# Shaping an antibody against molybdopterin converting factor

The most distinctive residue of this site is the glycine that ends the target chain, at the tip of a Gly-Gly tail. The target is molybdopterin converting factor from Cytophagales, possibly just one domain of it, and the binder is an antibody Fv.

Target sequence: MLKVKAFGKIAEILQQEEFLMERVESTEAMKAYLGTHYPGLKNMKYQIALDKKIMSGDASLTGITEVALLPPFSGG

Starting design: VH: QVQLQQPGAELVMPGASVKLSCKASGYTFTDYYMHWVKQRPGEGLEWIGEIFPEDGDTNDNQKFKGKATLTVDKSSSTAYMQLSSLTSEDSAVYYCARQDFEDYAFYGMAYWGQGTSVTVSS VL: DIQMTQSPSSLSASLGGKVTITCKASQDVYKMLAWYQHKPGKGPRLLIHYTSSLYPGIPSRFSGSGSGRDYSFSISNLEPVDIATYYCLQTEDPSTFGAGTKLELK

Co-folded model of the target and the binder:
Amino acid sequence: MLKVKAFGKIAEILQQEEFLMERVESTEAMKAYLGTHYPGLKNMKYQIALDKKIMSGDASLTGITEVALLPPFSGG
Amino acid sequence: QVQLQQPGAELVMPGASVKLSCKASGYTFTDYYMHWVKQRPGEGLEWIGEIFPEDGDTNDNQKFKGKATLTVDKSSSTAYMQLSSLTSEDSAVYYCARQDFEDYAFYGMAYWGQGTSVTVSS
Amino acid sequence: DIQMTQSPSSLSASLGGKVTITCKASQDVYKMLAWYQHKPGKGPRLLIHYTSSLYPGIPSRFSGSGSGRDYSFSISNLEPVDIATYYCLQTEDPSTFGAGTKLELK
């Protein structure tokens, strides 16, 4: 299971700030999974943070137990 | 120890351009957004934009479109902001600031440079 | 852009007292709201992020609350070192600061 923390409008759409989801292989796969299970996120831009840093592009989730979902602008 | 080093002052002519630097140390430069903030004398803070050094992607305040251009040099861990077509409205202190977050908590702009005072003279 | 209306623009209070500053957003910012302290000659200092969470090392006499469009920030047990200008910052959309509140001591 992968632990997910959500912030801002993302948390509002998910109706929770923290939850568990089944593991997926990458951040791109994670976005697909979330868009399928939470239609409000499907066309929404947001950032994924792993290991205390924001990730650009498609990143592996191998060995990752926790991720954060952040608004699309890191300063806002 | 995170440090952001900025030159103290720049004196520039109207109509010219200036390139402000922000040299980062004490952390992995490519892992965090760098922000730029303006403050005119006697006025409040104004967010200019941010850049992600890993890929150079930017998000800018539309108010500064065409005025401020954000870049980085990864090899020197230095962020830059170029201000073009300078007028007296551009006379201000310009801060660089690094995003922070810890334990997956978003903190915002937690580390700040001391600012560069830009004076656009006649 | 999301506009932040910060009130009051200035205030005066006594040592040991409490002050409250408010920010109202032009639209919901989903608790993505921070508070900064700024003193002349220094870079701004982050006090509170995500509406109510203290940044590490910030004293508990600083506090924040709010939701939706309406946010508040308070300083209790005011000290001379609290003389500064305070800004809210929304970070849900392209970031925007409030206009600031200048705190003076009586």
């Amino acid at each position: 299971m992968l632990k997910v923390k959500a912030f801002g409008k993302i948390a509002e759409i998910l109706q929770q700030e923290e939850f568990l989801m089944e593991r997926v292989e990458s951040t791109e796969a994670m976005k697909a999974y979330l868009g399928t299970h939470y239609p409000g996120l499907k066309n929404m831009k947001y950032q994924i943070a792993l290991d205390k840093k924001i990730m650009s592009g498609d990143a592996s989730l191998t060995g990752i137990t926790e991720v954060a979902l952040l608004p699309p602008f890191s300063g806002g | 120890q995170v440090q952001l080093q900025q030159p103290g002052a720049e004196l520039v002519m109207p109509g010219a351009s200036v390139k402000l630097s922000c040299k980062a140390s004490g952390y992995t430069f490519t892992d965090y957004y760098m922000h730029w903030v303006k403050q005119r004398p006697g006025e409040g803070l104004e967010w200019i934009g941010e850049i992600f050094p890993e890929d150079g992607d930017t998000n800018d305040n539309q108010k500064f479109k065409g005025k401020a251009t954000l870049t980085v040099d990864k090899s020197s861990s230095t962020a830059y902001m170029q201000l073009s077509s300078l007028t007296s409205e551009d006379s201000a202190v310009y801060y660089c600031a690094r995003q922070d977050f810890e334990d997956y908590a978003f903190y915002g702009m937690a580390y700040w440079g001391q600012g560069t005072s830009v004076t656009v003279s006649s | 852009d999301i506009q932040m209306t910060q009130s009051p623009s200035s205030l005066s209070a006594s040592l040991g007292g409490k002050v409250t500053i408010t920010c109202k957003a032009s639209q919901d910012v989903y608790k993505m709201l921070a508070w900064y302290q700024h003193k002349p000659g220094k870079g701004p200092r982050l006090l509170i992020h995500y509406t109510s969470s203290l940044y590490p090392g910030i004293p508990s006499r600083f506090s924040g609350s709010g939701s939706g469009r309406d946010y508040s920030f308070s300083i209790s047990n005011l000290e001379p070192v609290d003389i500064a200008t305070y800004y809210c910052l929304q970070t849900e959309d392209p970031s925007t600061f409030g206009a600031g509140t200048k705190l003076e001591l009586k």

All structures and binding effects here are model predictions, and experiments might show something different.

Binder residues carry VH or VL and are numbered sequentially along each chain; residues without that prefix are the target's. Each variant is built on and compared with the baseline, the best design so far, and its changes carry forward only if it becomes the new baseline.

## Asparagine in place of VH Asp103, lysine in place of VL Tyr30

How does a variant with more positive charge fare?

Prediction: Predicted binding is reduced. In the baseline, VL Tyr30 in CDR-L1 lies against Gly8, Lys9 and Glu12, while VH Asp103 only grazes Lys52. The variant finds no reliable pose, so the lost ring is only a suspect.

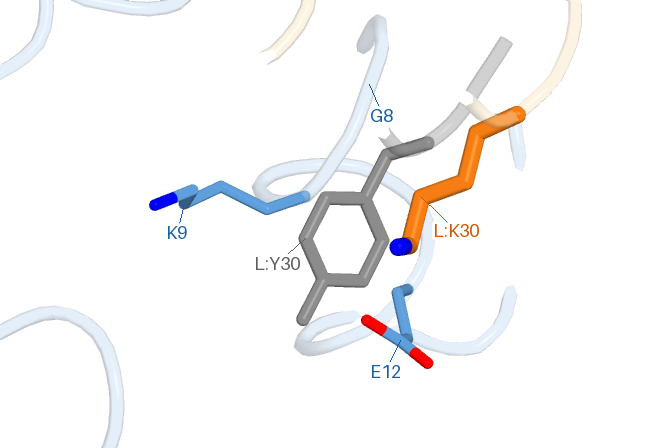
Lysine in place of VL Tyr30 near Gly8, Lys9 and Glu12, with the old side chain gray, the new one orange and the target blue. The close-ups each come from a single predicted structure, whose polar contacts are dashed; the text goes by what most predictions agree on, which may be fewer bonds.

## Aspartate in place of VH Phe101, glutamine in place of VL Tyr30, tyrosine in place of VL Glu92

What happens when two rings go and another arrives?

Prediction: This is a far poorer predicted binder. It too lacks a reliable pose. VH Phe101 in CDR-H3 had covered Ala49, Lys52, Lys53 and Ile54, a partly nonpolar patch that may suit aspartate badly. VL Tyr30 is lost again, and VL Glu92 had made only glancing contacts.

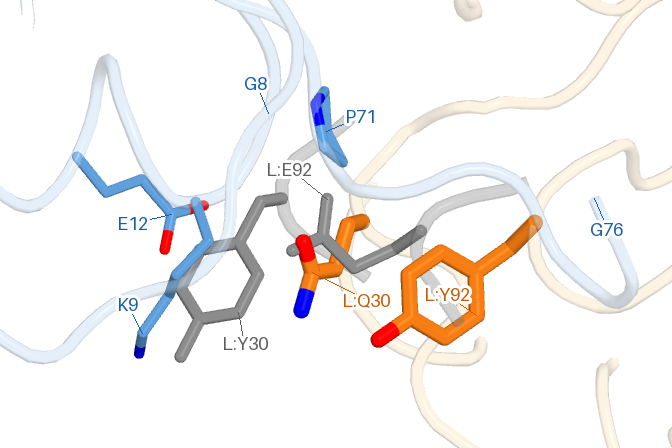
Tyrosine in place of VL Glu92 and glutamine in place of VL Tyr30, with Gly8, Lys9, Glu12 and Pro71.

## Aspartate in place of VH Tyr104, glycine in place of VL Asp93

Do smaller residues in the two CDR3 loops matter?

Prediction: Predicted binding is essentially unchanged. VH Tyr104 rested on Glu66 and Ala68, whereas aspartate just brushes Lys5 and Glu66. A new salt bridge from VH Glu102 to Lys52 may compensate. VL position 93 skims Phe73 either way.

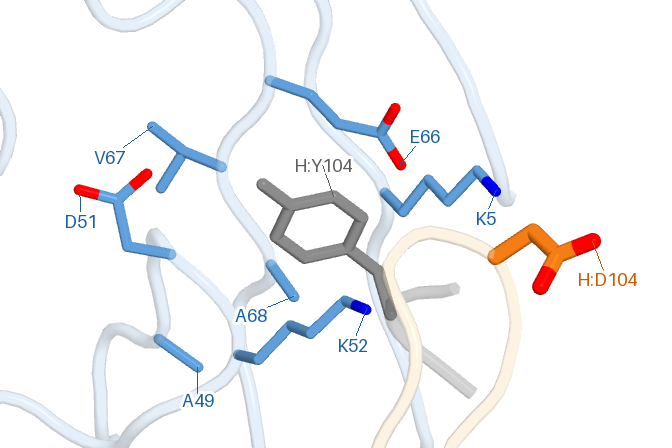
Aspartate in place of VH Tyr104, with Lys5, Lys52, Glu66 and Ala68.

## Isoleucine in place of VH Tyr33, aspartate in place of VH Tyr104, serine in place of VL Thr91

What if three side chains shrink?

Prediction: The variant is about level in predicted binding. VH Ile33 keeps Ile54 but cannot hydrogen-bond to Gln47, VH Asp104 again makes little contact, and VL Ser91 holds Gly76 but loses Gly75. New tail contacts from VH Asn59, VH Phe106 and VH Met109 may offset these losses.

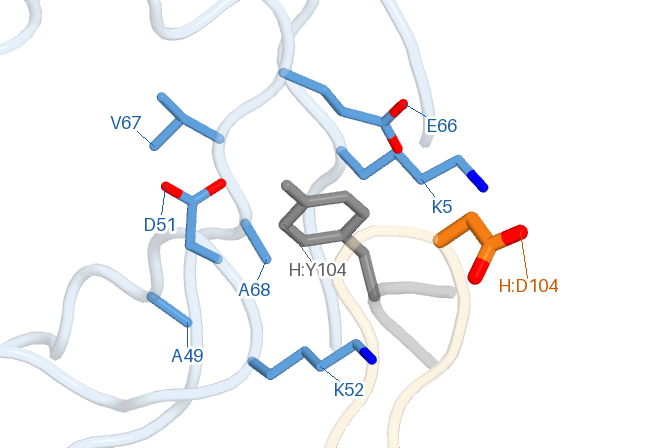
Aspartate in place of VH Tyr104, shown with Lys5, Glu66 and Ala68.

## Glutamate in place of VH Asp31, arginine in place of VH Glu54, aspartate in place of VL Ser95

How does rearranging charges play out?

Prediction: The result is a poorer predicted binder. VL Ser95 hydrogen-bonded to the Gly76 backbone; aspartate bonds to Ser74 instead, perhaps because an acid is unwelcome near the chain's terminal carboxylate. VH position 31 still meets Lys53, and VH position 54 still grazes Ser56.

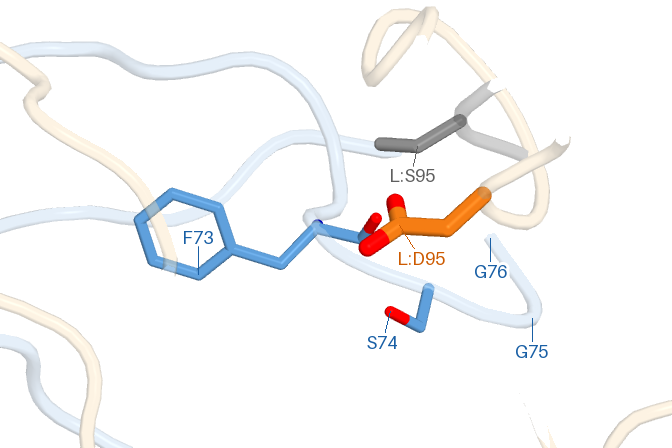
Aspartate in place of VL Ser95, beside Phe73, Ser74, Gly75 and Gly76.

## Isoleucine in place of VH Phe101, phenylalanine in place of VH Tyr107

What follows from trimming two CDR-H3 side chains?

Prediction: Predicted binding is improved, and this becomes the baseline. VH Tyr107 had no steady contact, but phenylalanine settles against Phe7, possibly helped by having no hydroxyl to bury. VH Ile101 gives up the old ring's packing and only brushes Lys52. VL Tyr50 gains a hydrogen bond to the Gly8 backbone, while VL Met32 leaves Phe7.

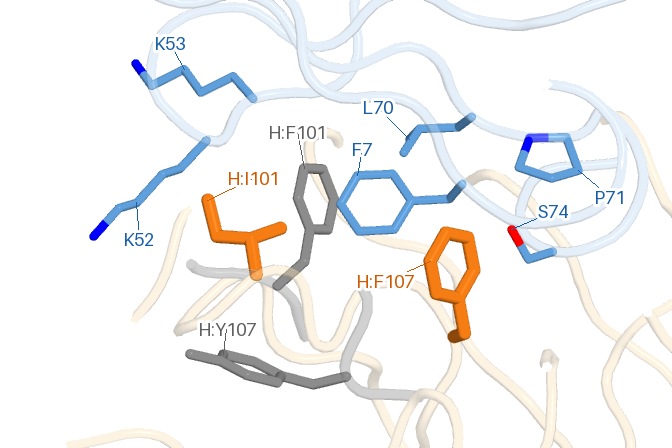
Phenylalanine in place of VH Tyr107 and isoleucine in place of VH Phe101, with Phe7, Lys52 and Leu70, the old binder overlaid on the new pose.

## Glutamate in place of VH Asp31, serine in place of VH Asn59, leucine in place of VL Tyr30

Where do a longer acid, a shorter polar group and a leucine lead?

Prediction: Predicted binding is reduced. The contacts do not explain why: VH Glu31 gains a salt bridge to Lys53, VH Ser59 bonds to Ser74, and VL Leu30 retains the tyrosine's partners. Still, every variant replacing VL Tyr30 falls behind, hinting that its ring matters.

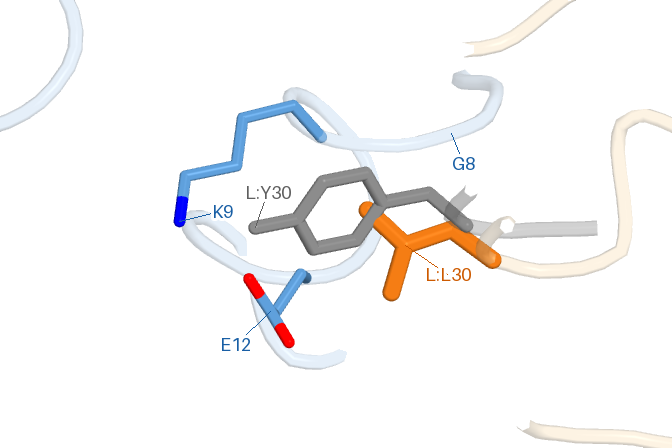
Leucine in place of VL Tyr30, with Gly8, Lys9 and Glu12.

## Tyrosine in place of VH Phe52, leucine in place of VH Glu102, phenylalanine in place of VL Tyr50

What if one ring gains a hydroxyl and another loses one?

Prediction: This variant is a poorer predicted binder. VL Phe50 in CDR-L2 stays on Phe7 but loses the hydrogen bonds to Glu17 and the Gly8 backbone, a plausible cost. The pose shifts, VH Tyr52 bonds to the Ile54 backbone, and VH Leu102 finds no steady partner.

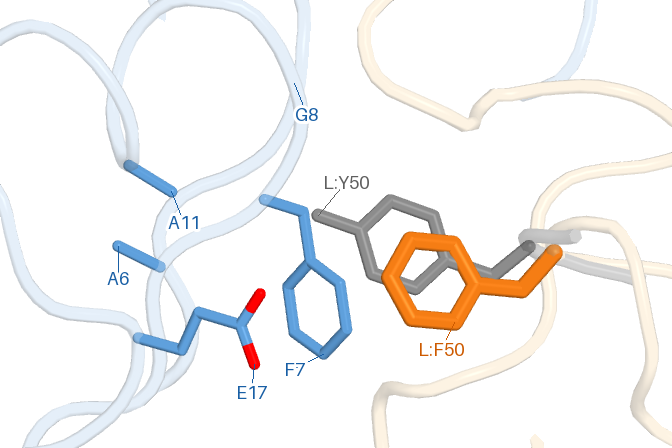
Phenylalanine in place of VL Tyr50, with Phe7, Gly8 and Glu17.

## Glutamate in place of VH Asp57, aspartate in place of VH Tyr104, tyrosine in place of VH Phe106

How does the aspartate fare in this company?

Prediction: Predicted binding is greatly improved, giving a new baseline. VH Asp104 trades the tyrosine's packing and Glu66 hydrogen bond for salt bridges to Lys5 and Lys52, despite Glu66's like charge nearby. VH Tyr106 keeps Ala49 and Leu70 but moves from Lys52 and Ile54 to Phe7 and Ala68. VH position 57 has no steady contact before or after. Earlier variants with VH Asp104 were neutral, so the combination probably matters.

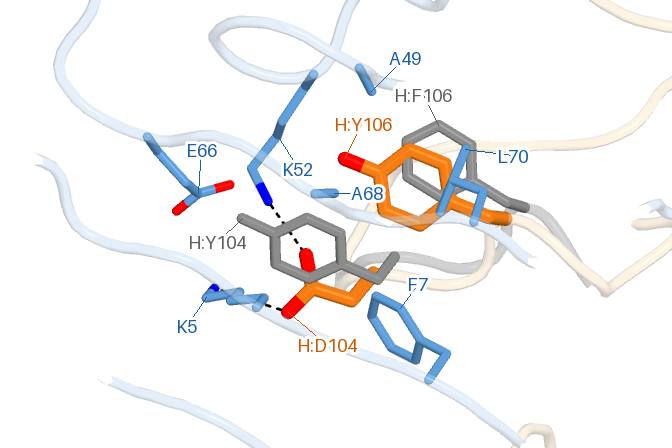
Tyrosine in place of VH Phe106 and aspartate in place of VH Tyr104, with Lys5, Phe7, Lys52, Glu66 and Leu70.

## Glutamate in place of VH Tyr106, phenylalanine in place of VL Met32, asparagine in place of VL Ser95

What comes of removing a VH ring and adding a VL one?

Prediction: Predicted binding is sharply reduced. No reliable pose emerges. Glutamate probably suits the nonpolar patch under VH Tyr106 poorly, though the changes also disturb VL Met32, which lay on Gly8 and Pro71, and VL Ser95, which bonded to the Phe73 backbone.

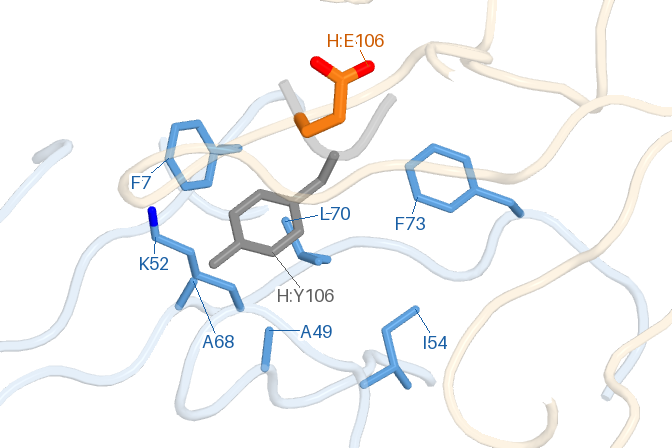
Glutamate in place of VH Tyr106, with Phe7, Ala49, Ala68 and Leu70.

## Leucine in place of VH Glu50, aspartate in place of VH Gly56, serine in place of VL Asp93

What does removing two acids and adding one do?

Prediction: This is a better predicted binder and the new baseline. VH Leu50 in CDR-H2 meets Phe73 as glutamate did, but may be a better nonpolar match. VH Asp56 has no steady contact, and VL Ser93 still only skims the tail. The pose shifts: VH Asp31 and VH Tyr32 bond to the backbones of Ile54 and Lys52, respectively, while the VH Tyr33 bond to Gln47 and the VH Asp104 bridge to Lys52 disappear.

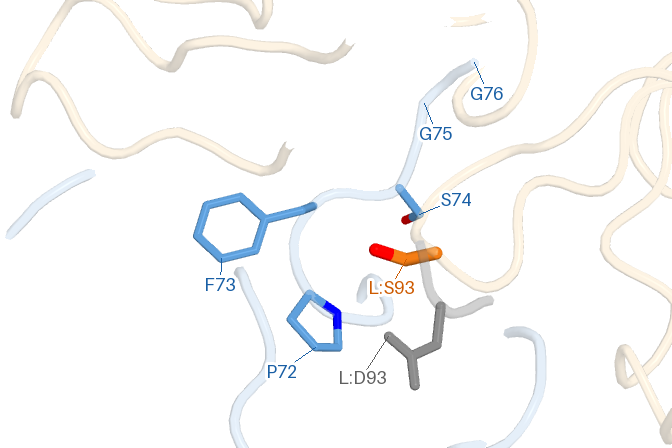
Serine in place of VL Asp93, with the tail from Pro72 to Gly76.

## Arginine in place of VH His35, aspartate in place of VH Glu102

How do a longer base and a shorter acid perform?

Prediction: Predicted binding is much reduced. VH His35 nestled against Gly75 and bonded to its backbone; arginine, perhaps too long, only grazes Phe73 and Gly76. VH Gly108 also loses its bond to Gly75. VH Asp102 still touches Lys52, but without the former hydrogen bond.

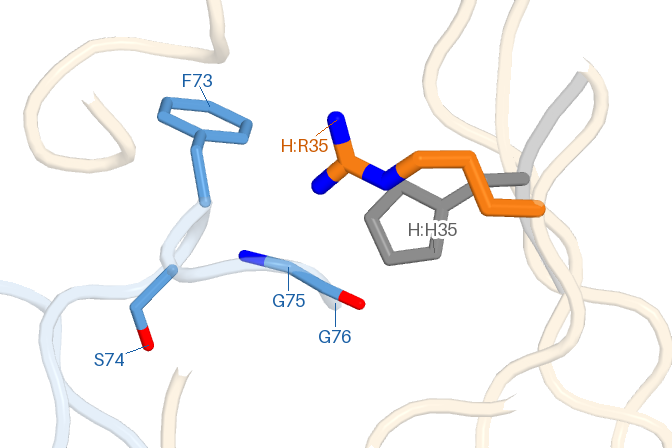
Arginine in place of VH His35, with Phe73, Gly75 and Gly76.

## Serine in place of VH Leu50, methionine in place of VH Glu54, arginine in place of VH Ile101

What if polar and nonpolar character are redistributed?

Prediction: Predicted binding is roughly unchanged. VH Ser50 loses Phe73, while VH Met54 stays on Ser56. VH Ile101 had spanned Lys52 to Ile54; arginine keeps only Lys52 but bonds to its backbone. New bonds to Gln47 and Ser56 may balance those lost from VH Asp31 and VH Tyr32.

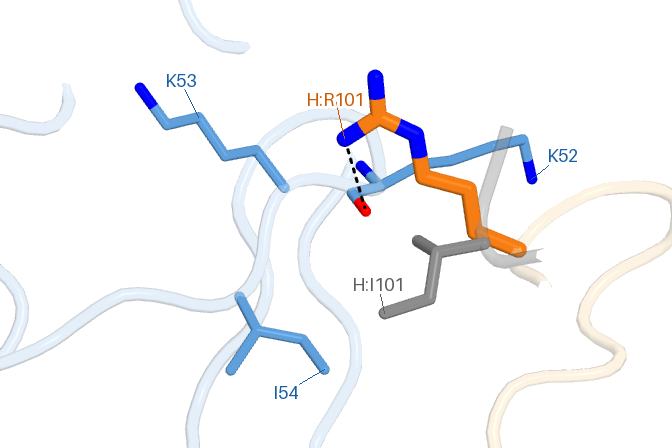
Arginine in place of VH Ile101, with Lys52, Lys53 and Ile54.

## Phenylalanine in place of VH Asn59, leucine in place of VH Gly108

What does extra nonpolar bulk bring?

Prediction: The variant is a far poorer predicted binder. VH Gly108 made a backbone-to-backbone hydrogen bond with Gly75; leucine loses it and the pose shifts, suggesting there is little room for a side chain. VH position 59 contacts Phe73 either way.

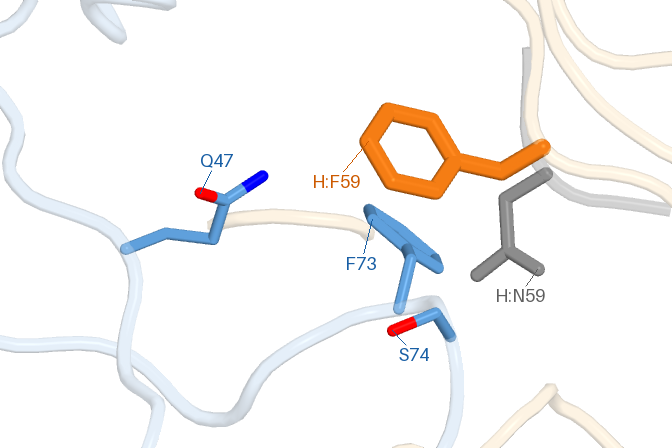
Phenylalanine in place of VH Asn59, with Gln47, Phe73 and Ser74, the old binder overlaid on the new pose.

## Histidine in place of VH Tyr33, glutamate in place of VH Phe107, glutamine in place of VL Tyr50

How do more polar residues compare with these three rings?

Prediction: Predicted binding is strongly reduced. VH His33 and VH Glu107 make new hydrogen bonds, but the first leaves Ile54 and Phe73, and the second leaves Phe7, Leu70 and Pro71. VL Gln50 loses the Gly8 and Glu17 bonds, and backbone pairing with Gly75 and Gly76 breaks. The new bonds apparently cannot cover these losses.

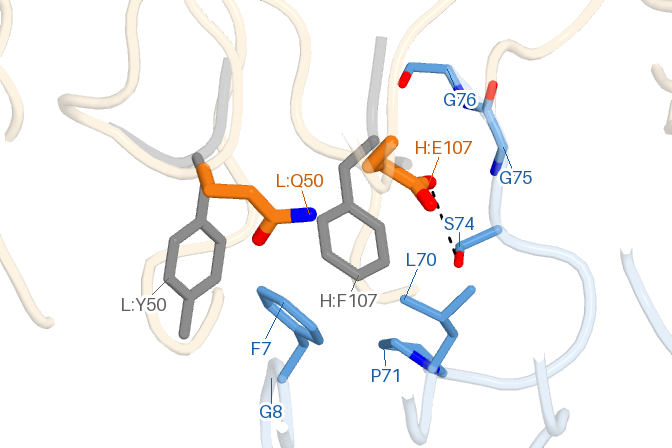
Glutamate in place of VH Phe107 and glutamine in place of VL Tyr50, with Phe7, Gly8, Leu70, Ser74 and Gly75.

## Tryptophan in place of VH Tyr33, glutamine in place of VH Asn59, arginine in place of VH Gly108

What if three side chains grow?

Prediction: This is a much poorer predicted binder. VH Trp33 keeps Ile54 and Phe73 but loses Ser74, to which VH Gln59 now bonds. VH Arg108 reaches the Pro71 and Pro72 backbone but forfeits the Gly75 bond. As with leucine there, the pose shifts, again pointing to crowding.

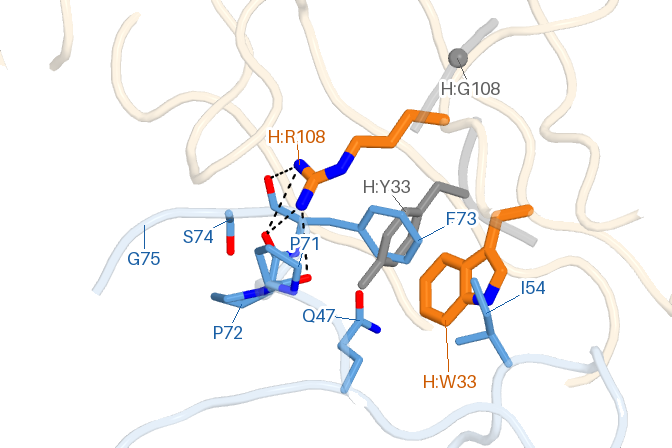
Tryptophan in place of VH Tyr33 and arginine in place of VH Gly108, with Ile54, Pro71, Pro72, Phe73 and Gly75.

## What this target wants

The best design is a far better predicted binder than the start, with a confidently modelled interface. It carries VH Leu50, VH Asp56, VH Glu57, VH Ile101, VH Asp104, VH Tyr106, VH Phe107 and VL Ser93.

Final design: VH: QVQLQQPGAELVMPGASVKLSCKASGYTFTDYYMHWVKQRPGEGLEWIGLIFPEDDETNDNQKFKGKATLTVDKSSSTAYMQLSSLTSEDSAVYYCARQDIEDDAYFGMAYWGQGTSVTVSS VL: DIQMTQSPSSLSASLGGKVTITCKASQDVYKMLAWYQHKPGKGPRLLIHYTSSLYPGIPSRFSGSGSGRDYSFSISNLEPVDIATYYCLQTESPSTFGAGTKLELK

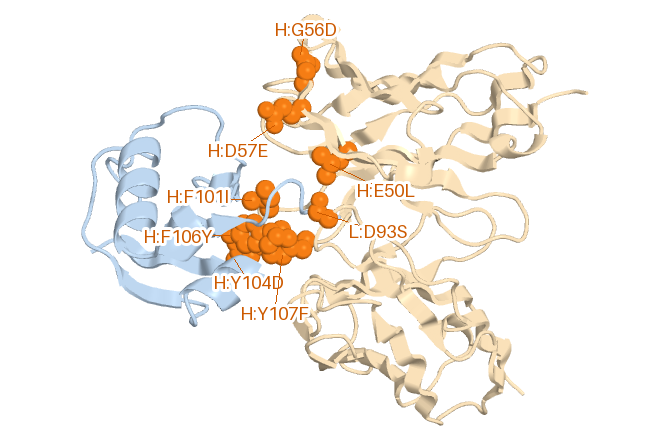
The whole final complex, with the target pale blue, the binder pale orange and side chains that differ from the start as orange spheres.

Because changes came in groups, lessons about single positions are inferences. The predictions favor a snug hold on the tail: histidine at VH 35 and glycine at VH 108 bonding to Gly75, with the VH Met109 backbone and VL Tyr36 bonding to Gly76. They favor aromatic rings at VH 106 and VH 107 over Phe7 and Leu70, tyrosine at VL 30 against Gly8, Lys9 and Glu12, and tyrosine at VL 50 with its hydroxyl available to Gly8 and Glu17.

VH 50, VH 101 and VH 104 appear more tolerant. The predictions advise against bulk at VH 35 or VH 108, acids at VH 106 or VH 107, and giving up nonpolar packing merely to add hydrogen bonds.